User: A phenylalanine sits on a strand of my target, an 8-oxo-dGTP diphosphatase from Flammeovirga, and a nanobody is modelled against it.
Target: MKPIQVVAAVIIDDQQRLLITQRPLHKSQGGLWEFPGGKVENSESNEEALVREIKEELSVTITVGEFIDSCQHDYGNIVIELIAYFSKVKEGSIQLNEHIDMQWISVEELEQYEWAPADVPIVDKIKENLETKLEIK
Starting nanobody: QVQLVESGGGLVQSGDSLRLSCTASGRTIIFSTMGWYRQAPGKRRELVADIKIFGTANYADSVKGRFTISRDNTKDTVYLQMNSLKPEDTAVYYCNAKEFSSGKEYWGKGTQVTVSS

Structure prediction before any mutation:
């Protein structure tokens, strides 16, 4: 089964908070929290798809930043590949066109939310950034 | 094209303070781990301090309690406040940016810090 490619934006503000959004109740995994995004369409790059999806869903233009991770999730009847990027709002004020709620949270608050299963590996990757590393150069 | 430009180095006396700045152009630093490294003559380059995307800072043991790293994402600038300087802190100090996933690194040209006894 070929995975469906889905892009997600981890949008960070100047206070290092993350934007999280709550899935519409009528969709699969309704009411769970996710990073906003959507399917990559034919002939789009991942960045192009992400900018388009965020404009549609949140009415803002984002700058797409660094790649975070790419993780597959098997929902049984479909397999998705969730491809996540850090992002920042470039222009506009956020409006919820599809999601039922949003929150700007600190990274320490990530564990307080019930995440869509596909987003969990991305949450875990972000949490690894809190750990101390020894670097020898 | 990404550039990191350090400033604030100089010649100071033992016990003095100095503040280094590193400003990025060509990319925002908000998505990067930013760091300061130093290299003394005849020695390997060593990590002095880094600061993660979400603000967690790490320090080499030799500088803990004396140096403080901070970032201002609105100015794409990272700072190193160096207090209680010792002659052993004499080195070229390099700014570093590290991509989150790939680990690709960008380096400044360095700024000299010299601490006389």
């Amino acid at each position: 089964m070929k995975p469906i490619q889905v892009v997600a934006a981890v949008i960070i503000d100047d206070q290092q908070r993350l934007l999280i959004t709550q899935r519409p109740l009528h969709k699969s995994q309704g009411g769970l929290w996710e990073f906003p995004g959507g399917k990559v369409e034919n002939s789009e790059s991942n960045e192009e798809a992400l900018v388009r999806e965020i404009k549609e869903e949140l009415s803002v233009t984002i700058t797409v930043g660094e790649f975070i991770d790419s993780c597959q999730h098997d929902y049984g009847n479909i397999v998705i590949e969730l491809i996540a990027y850090f992002s920042k709002v470039k222009e506009g004020s956020i409006q919820l066109n599809e999601h039922i709620d949003m929150q700007w949270i600190s990274v320490e608050e990530l564990e307080q939310y019930e995440w869509a299963p596909a987003d969990v590996p991305i949450v875990d990757k972000i949490k690894e950034n809190l750990e101390t590393k020894l670097e020898i150069k | 094209q990404v550039q990191l430009v350090e400033s604030g180095g100089g010649l100071v006396q033992s016990g003095d303070s100095l503040r280094l700045s590193c400003t990025a152009s060509g990319r925002t630093i908000i998505f990067s781990t930013m760091g300061w490294y130093r290299q003394a003559p005849g020695k390997r380059r060593e990590l002095v301090a880094d600061i993660k995307i979400f603000g967690t800072a790490n320090y080499a043991d030799s500088v803990k309690g004396r140096f403080t790293i901070s970032r201002d994402n609105t100015k794409d600038t990272v700072y190193l406040q160096m207090n209680s300087l010792k002659p052993e802190d004499t080195a070229v100090y390099y700014c570093n940016a590290k991509e989150f996933s790939s680990g690709k690194e960008y380096w400044g040209k360095g700024t000299q810090v010299t601490v006389s006894s």

Model: That is target F86, which binder CDR1, CDR2 and CDR3 all touch. Numbering is sequential along each chain, without an antibody scheme. All structures and outcomes here are computed predictions, plausible but untested.

User: Is S101->F, in CDR3, an improvement on the starting design?

Model: Yes, a predicted improvement. Serine touches only target F67. Phenylalanine packs against target E66, I68, F86, K125, I126 and N129, and its backbone hydrogen-bonds to E66. The ring probably fills a largely nonpolar pocket beyond serine's reach. This variant becomes the working design.

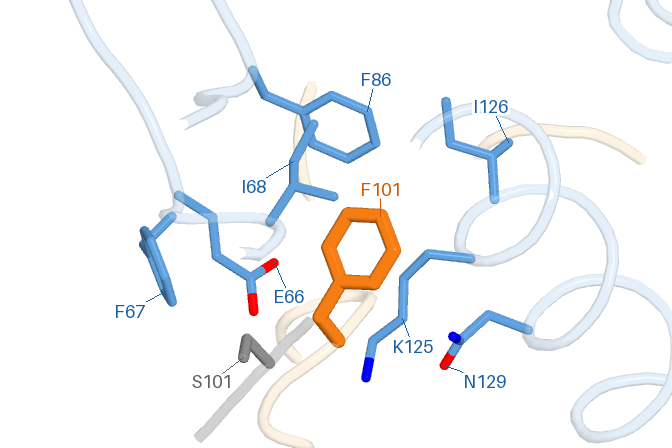
S101->F, old side chain gray and new orange, with target residues including I68, F86 and I126 in blue. Here and below, any dashes link polar atoms that lie close in one sampled model; the text follows the consensus of the predictions, so the two can differ.

User: Does N58->I, in CDR2, reduce binding?

Model: No, predicted binding holds. Asparagine has no stable contact in the working design, and isoleucine's packing on target T132 apparently adds little. N58 stays.

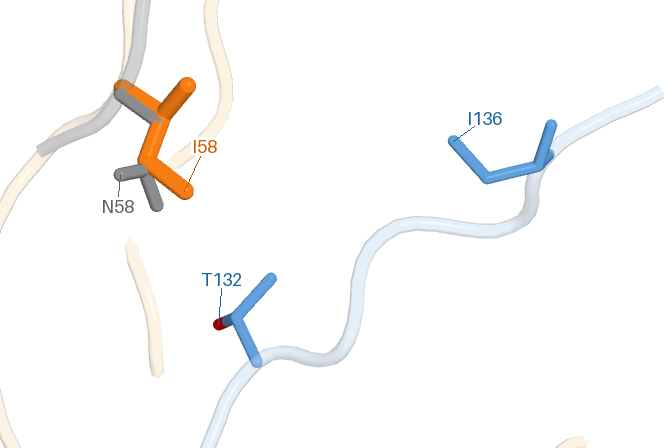
N58->I with target T132 and I136.

User: How does K98->E, in CDR3, fare?

Model: Worse, by prediction, so it is dropped. Neither side chain holds a lasting target contact, so contacts don't explain the loss.

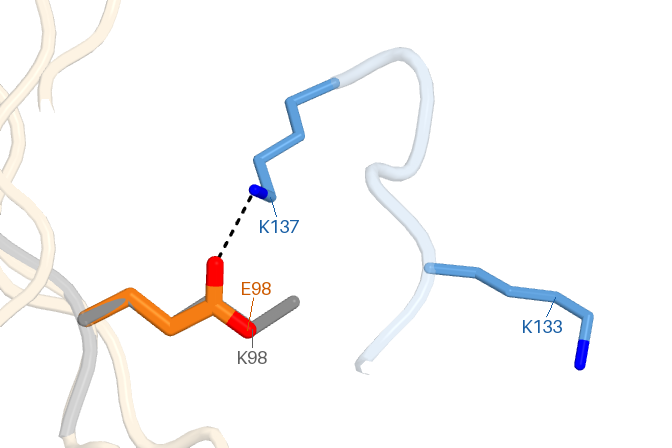
K98->E with target K133 and K137.

User: Is F100->L with F101->D an improvement?

Model: No, it's a large predicted step backward, with no reliable pose. Both CDR3 rings pack on target F86 and N129 in the working design. Shrinking one and swapping the other for a charge probably dismantles that cluster, though their shares can't be separated.

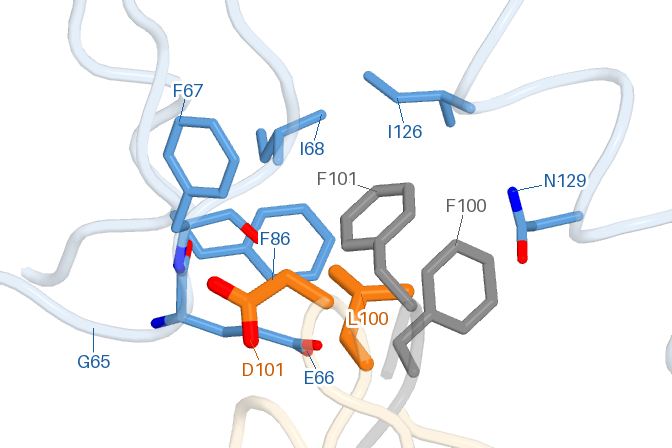
F100->L and F101->D laid onto the earlier pose, with target E66, I68 and F86.

User: Does F101->N with S102->A reduce binding?

Model: Yes, predicted binding falls. N101 hydrogen-bonds to target K125 and the backbone of F67 and I68, but the ring's packing disappears. Position 102 loses its backbone bond to target E66, and the pose shifts. Polar bonds seem a poor substitute for nonpolar packing here.

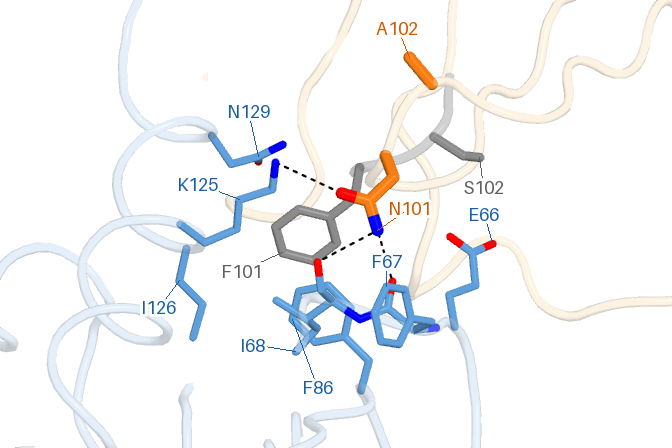
F101->N and S102->A with target F67, I68 and K125.

User: How does F101->R with S102->N fare?

Model: Far worse, in the model. R101 forms a salt bridge with target D69, but gives up the packing on F86 and I126 and approaches the positive K125. N102 loses the bond to target E66. Either mutation could contribute.

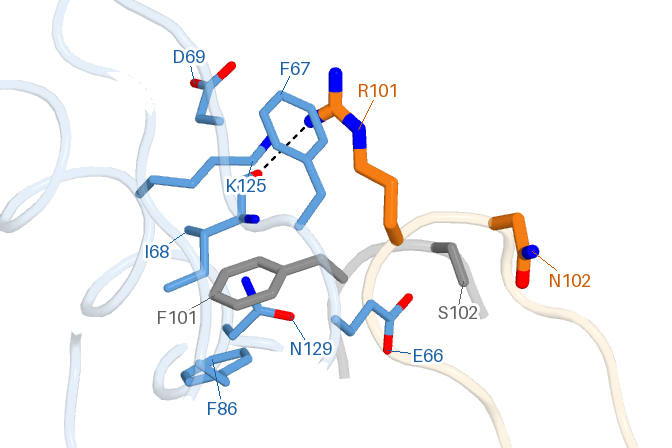
F101->R and S102->N with target E66, D69 and K125.

User: Is S102->D alone an improvement?

Model: No, it's a predicted step backward. The backbone bond to target E66 vanishes and the nanobody binds in a different pose. Repulsion between aspartate and that glutamate is a plausible cause.

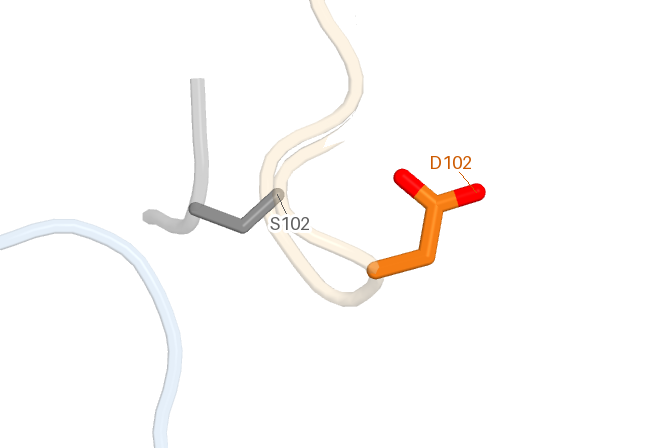
S102->D, with the old binder laid onto the new pose and no target residue close enough to draw.

User: Does I30->V with F31->E, in CDR1, reduce binding?

Model: Yes, sharply in the prediction, and no dependable pose emerges. In the working design, I30 touches target I12, D13 and K88, while F31 covers I12, G65, F86, S87 and K88. Burying a charge there is probably costly, although valine's shorter reach may also matter.

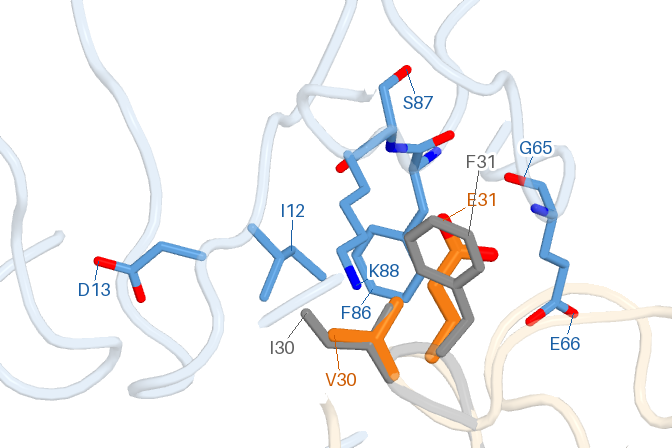
I30->V and F31->E laid onto the earlier pose, with target I12, F86 and K88.

User: How does I53->W, in CDR2, fare?

Model: It is predicted to fare far worse, without a trustworthy pose. Isoleucine packs on target F86 while its backbone bonds to Q16. Tryptophan is probably too bulky for that space.

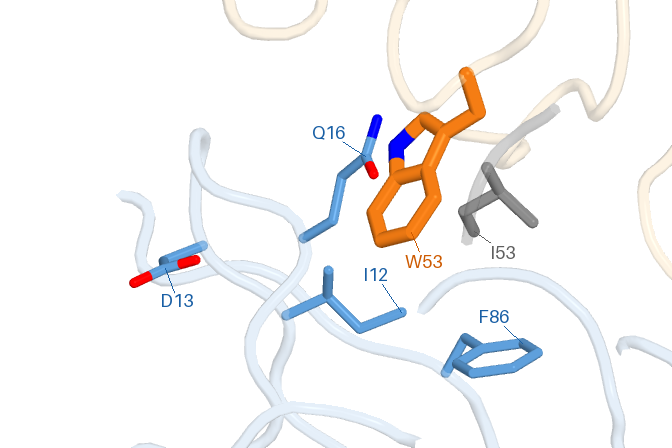
I53->W with target I12, Q16 and F86.

User: Is I30->F with K52->P an improvement?

Model: Yes, the model favors it. F30 keeps isoleucine's contacts with target I12, D13 and K88 and adds D14. In CDR2, P52 gives up lysine's contact with target K133 and only grazes Q16. Binder G55 gains a backbone bond to target Q16, while binder N73 loses its bond to D14. Broader packing or a stiffer loop could explain the gain, but neither mutation is isolated. Both enter the working design.

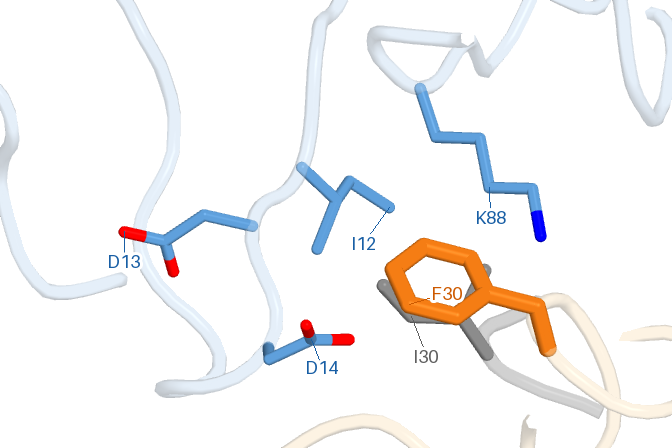
I30->F with target I12, D13, D14 and K88.

User: Does F54->L with F101->S reduce binding?

Model: Yes, the predicted loss is large. In CDR2, L54 keeps target Q16, L18 and V107 but loses I12, F86 and L130. S101 again touches only target F67, undoing the earlier gain, so leucine's own cost is uncertain.

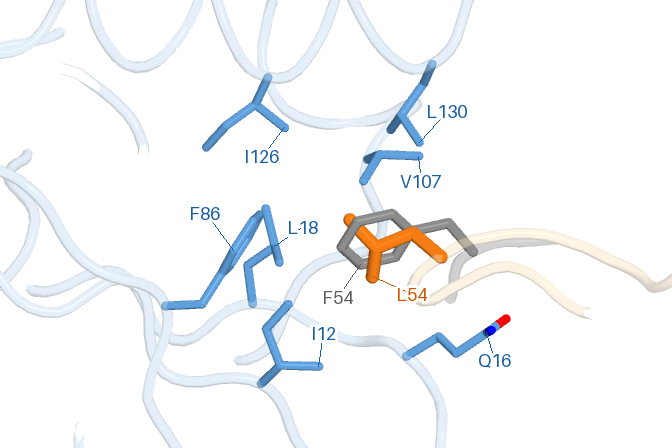
F54->L with target I12, L18, F86 and L130.

User: How does F31->L fare?

Model: Far worse, as modelled. Leucine still reaches target I12, F86 and S87 but loses G65 and K88, and binder F30 loses its packing on target I12, D13 and D14. The ring at 31 seems to seat its neighbor too.

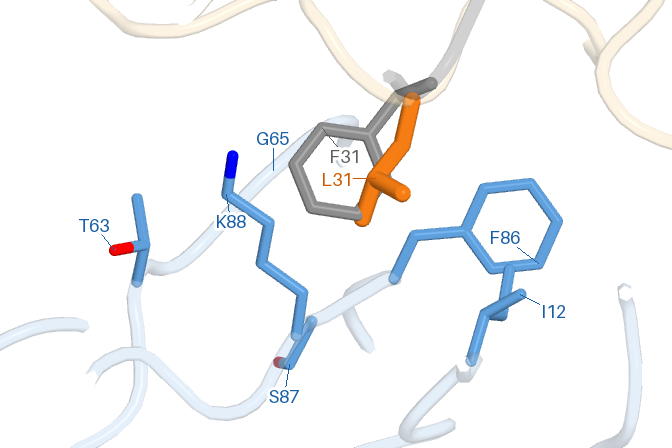
F31->L with target I12, G65, F86 and K88.

User: Is D50->E, in CDR2, an improvement?

Model: No, it's predicted to be on par. Aspartate makes no persistent target contact, and the longer glutamate merely brushes target I136. D50 stays.

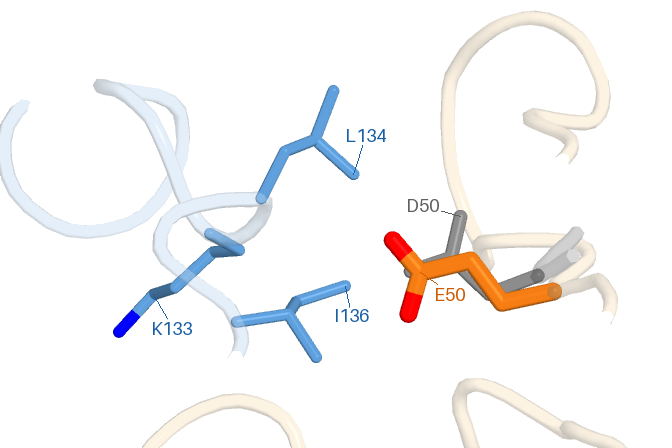
D50->E with target K133, L134 and I136.

User: Does F31->I reduce binding?

Model: Yes, greatly, by prediction. Isoleucine holds none of the ring's contacts, the pose shifts, and binder F30 slips off target D13 and D14. A new salt bridge from binder D76 to target K88 doesn't make up for it. As with leucine, hydrophobicity alone appears insufficient.

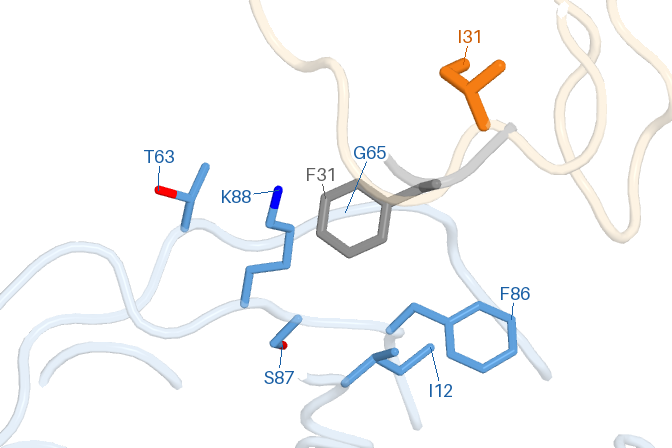
F31->I with target I12, G65 and F86.

User: How does T56->I with S102->D fare?

Model: Far worse in the model, and in another pose. In CDR2, position 56 goes from no stable contact to skimming target I136. D102 loses the bond to target E66 and only brushes K88. That echoes S102->D alone, though I56 may add to the loss.

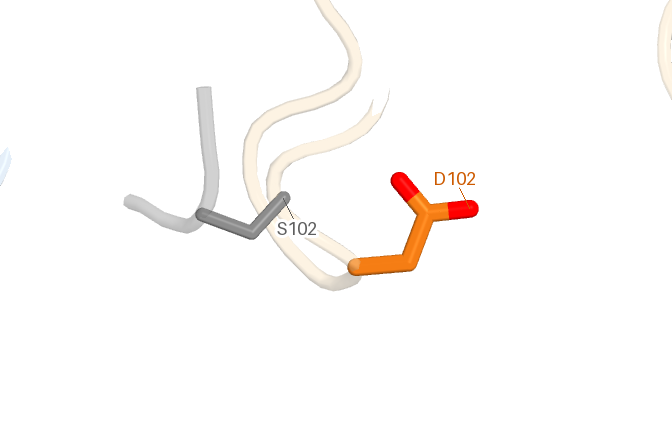
S102->D, with the old binder laid onto the new pose and no target residue near enough to show.

User: Is F54->W an improvement?

Model: No, it's a predicted step backward. Tryptophan keeps phenylalanine's contacts, adds target I126 and bonds to the backbone of Q16, but binder G55 loses its own bond to Q16. The larger ring may crowd the loop, so more contact needn't mean a better fit.

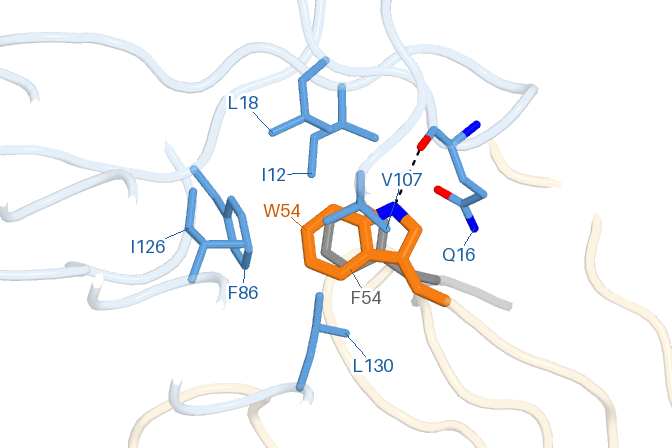
F54->W with target Q16, L18, V107 and I126.

User: Does S102->A alone reduce binding?

Model: No, binding is expected to hold. Alanine keeps the backbone bond to target E66, so the hydroxyl seems dispensable. This suggests N101 drove the earlier loss when paired with A102. S102 stays.

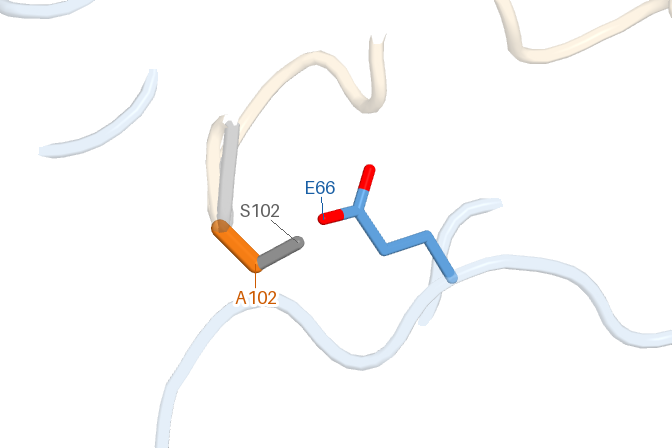
S102->A with target E66.

User: How does F30->Y fare?

Model: About equally, in the prediction. Tyrosine keeps the packing on target I12, D13 and K88 and adds hydrogen bonds along I12 to D14. These may only repay the hydroxyl's lost bonds to water. F30 stays.

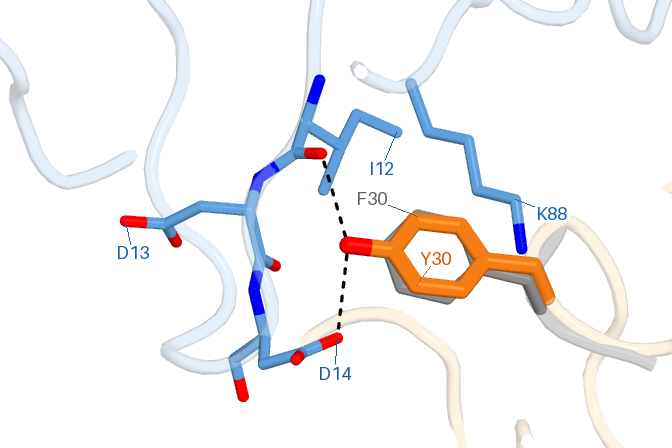
F30->Y with target I12, D13, D14 and K88.

User: Which design is best overall, and what does this target want?

Model: The best carries I30->F, K52->P and S101->F. It is predicted to bind far better than the start, with moderate confidence in its interface.
Final nanobody: QVQLVESGGGLVQSGDSLRLSCTASGRTIFFSTMGWYRQAPGKRRELVADIPIFGTANYADSVKGRFTISRDNTKDTVYLQMNSLKPEDTAVYYCNAKEFFSGKEYWGKGTQVTVSS

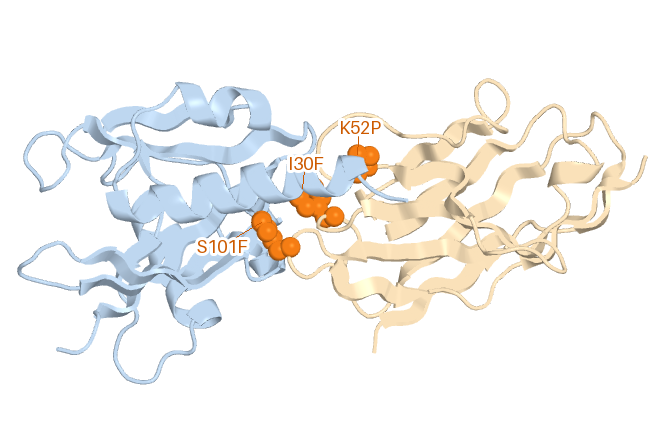
The final complex, target pale blue and binder pale orange, with side chains that differ from the start as orange spheres.

The predictions favor a cluster of nonpolar side chains around target F86. They prefer phenylalanine at binder 31, over target I12 and G65; at 54, against L18 and V107; and at 101, between I68 and I126. Binder F100 adds to the cluster, though it is never changed alone. Position 30 takes phenylalanine or tyrosine, and 53 suits the compact isoleucine. A small, neutral residue at 102 preserves the row of CDR3 backbone bonds to target E66, while the CDR2 backbone holds target Q16.

The predictions argue against aliphatic replacements at binder 31, polar or charged residues at 101, tryptophan at 53 or 54, aspartate at 102 and glutamate at 98. The mutations at the periphery, at 50 and 58, make little predicted difference.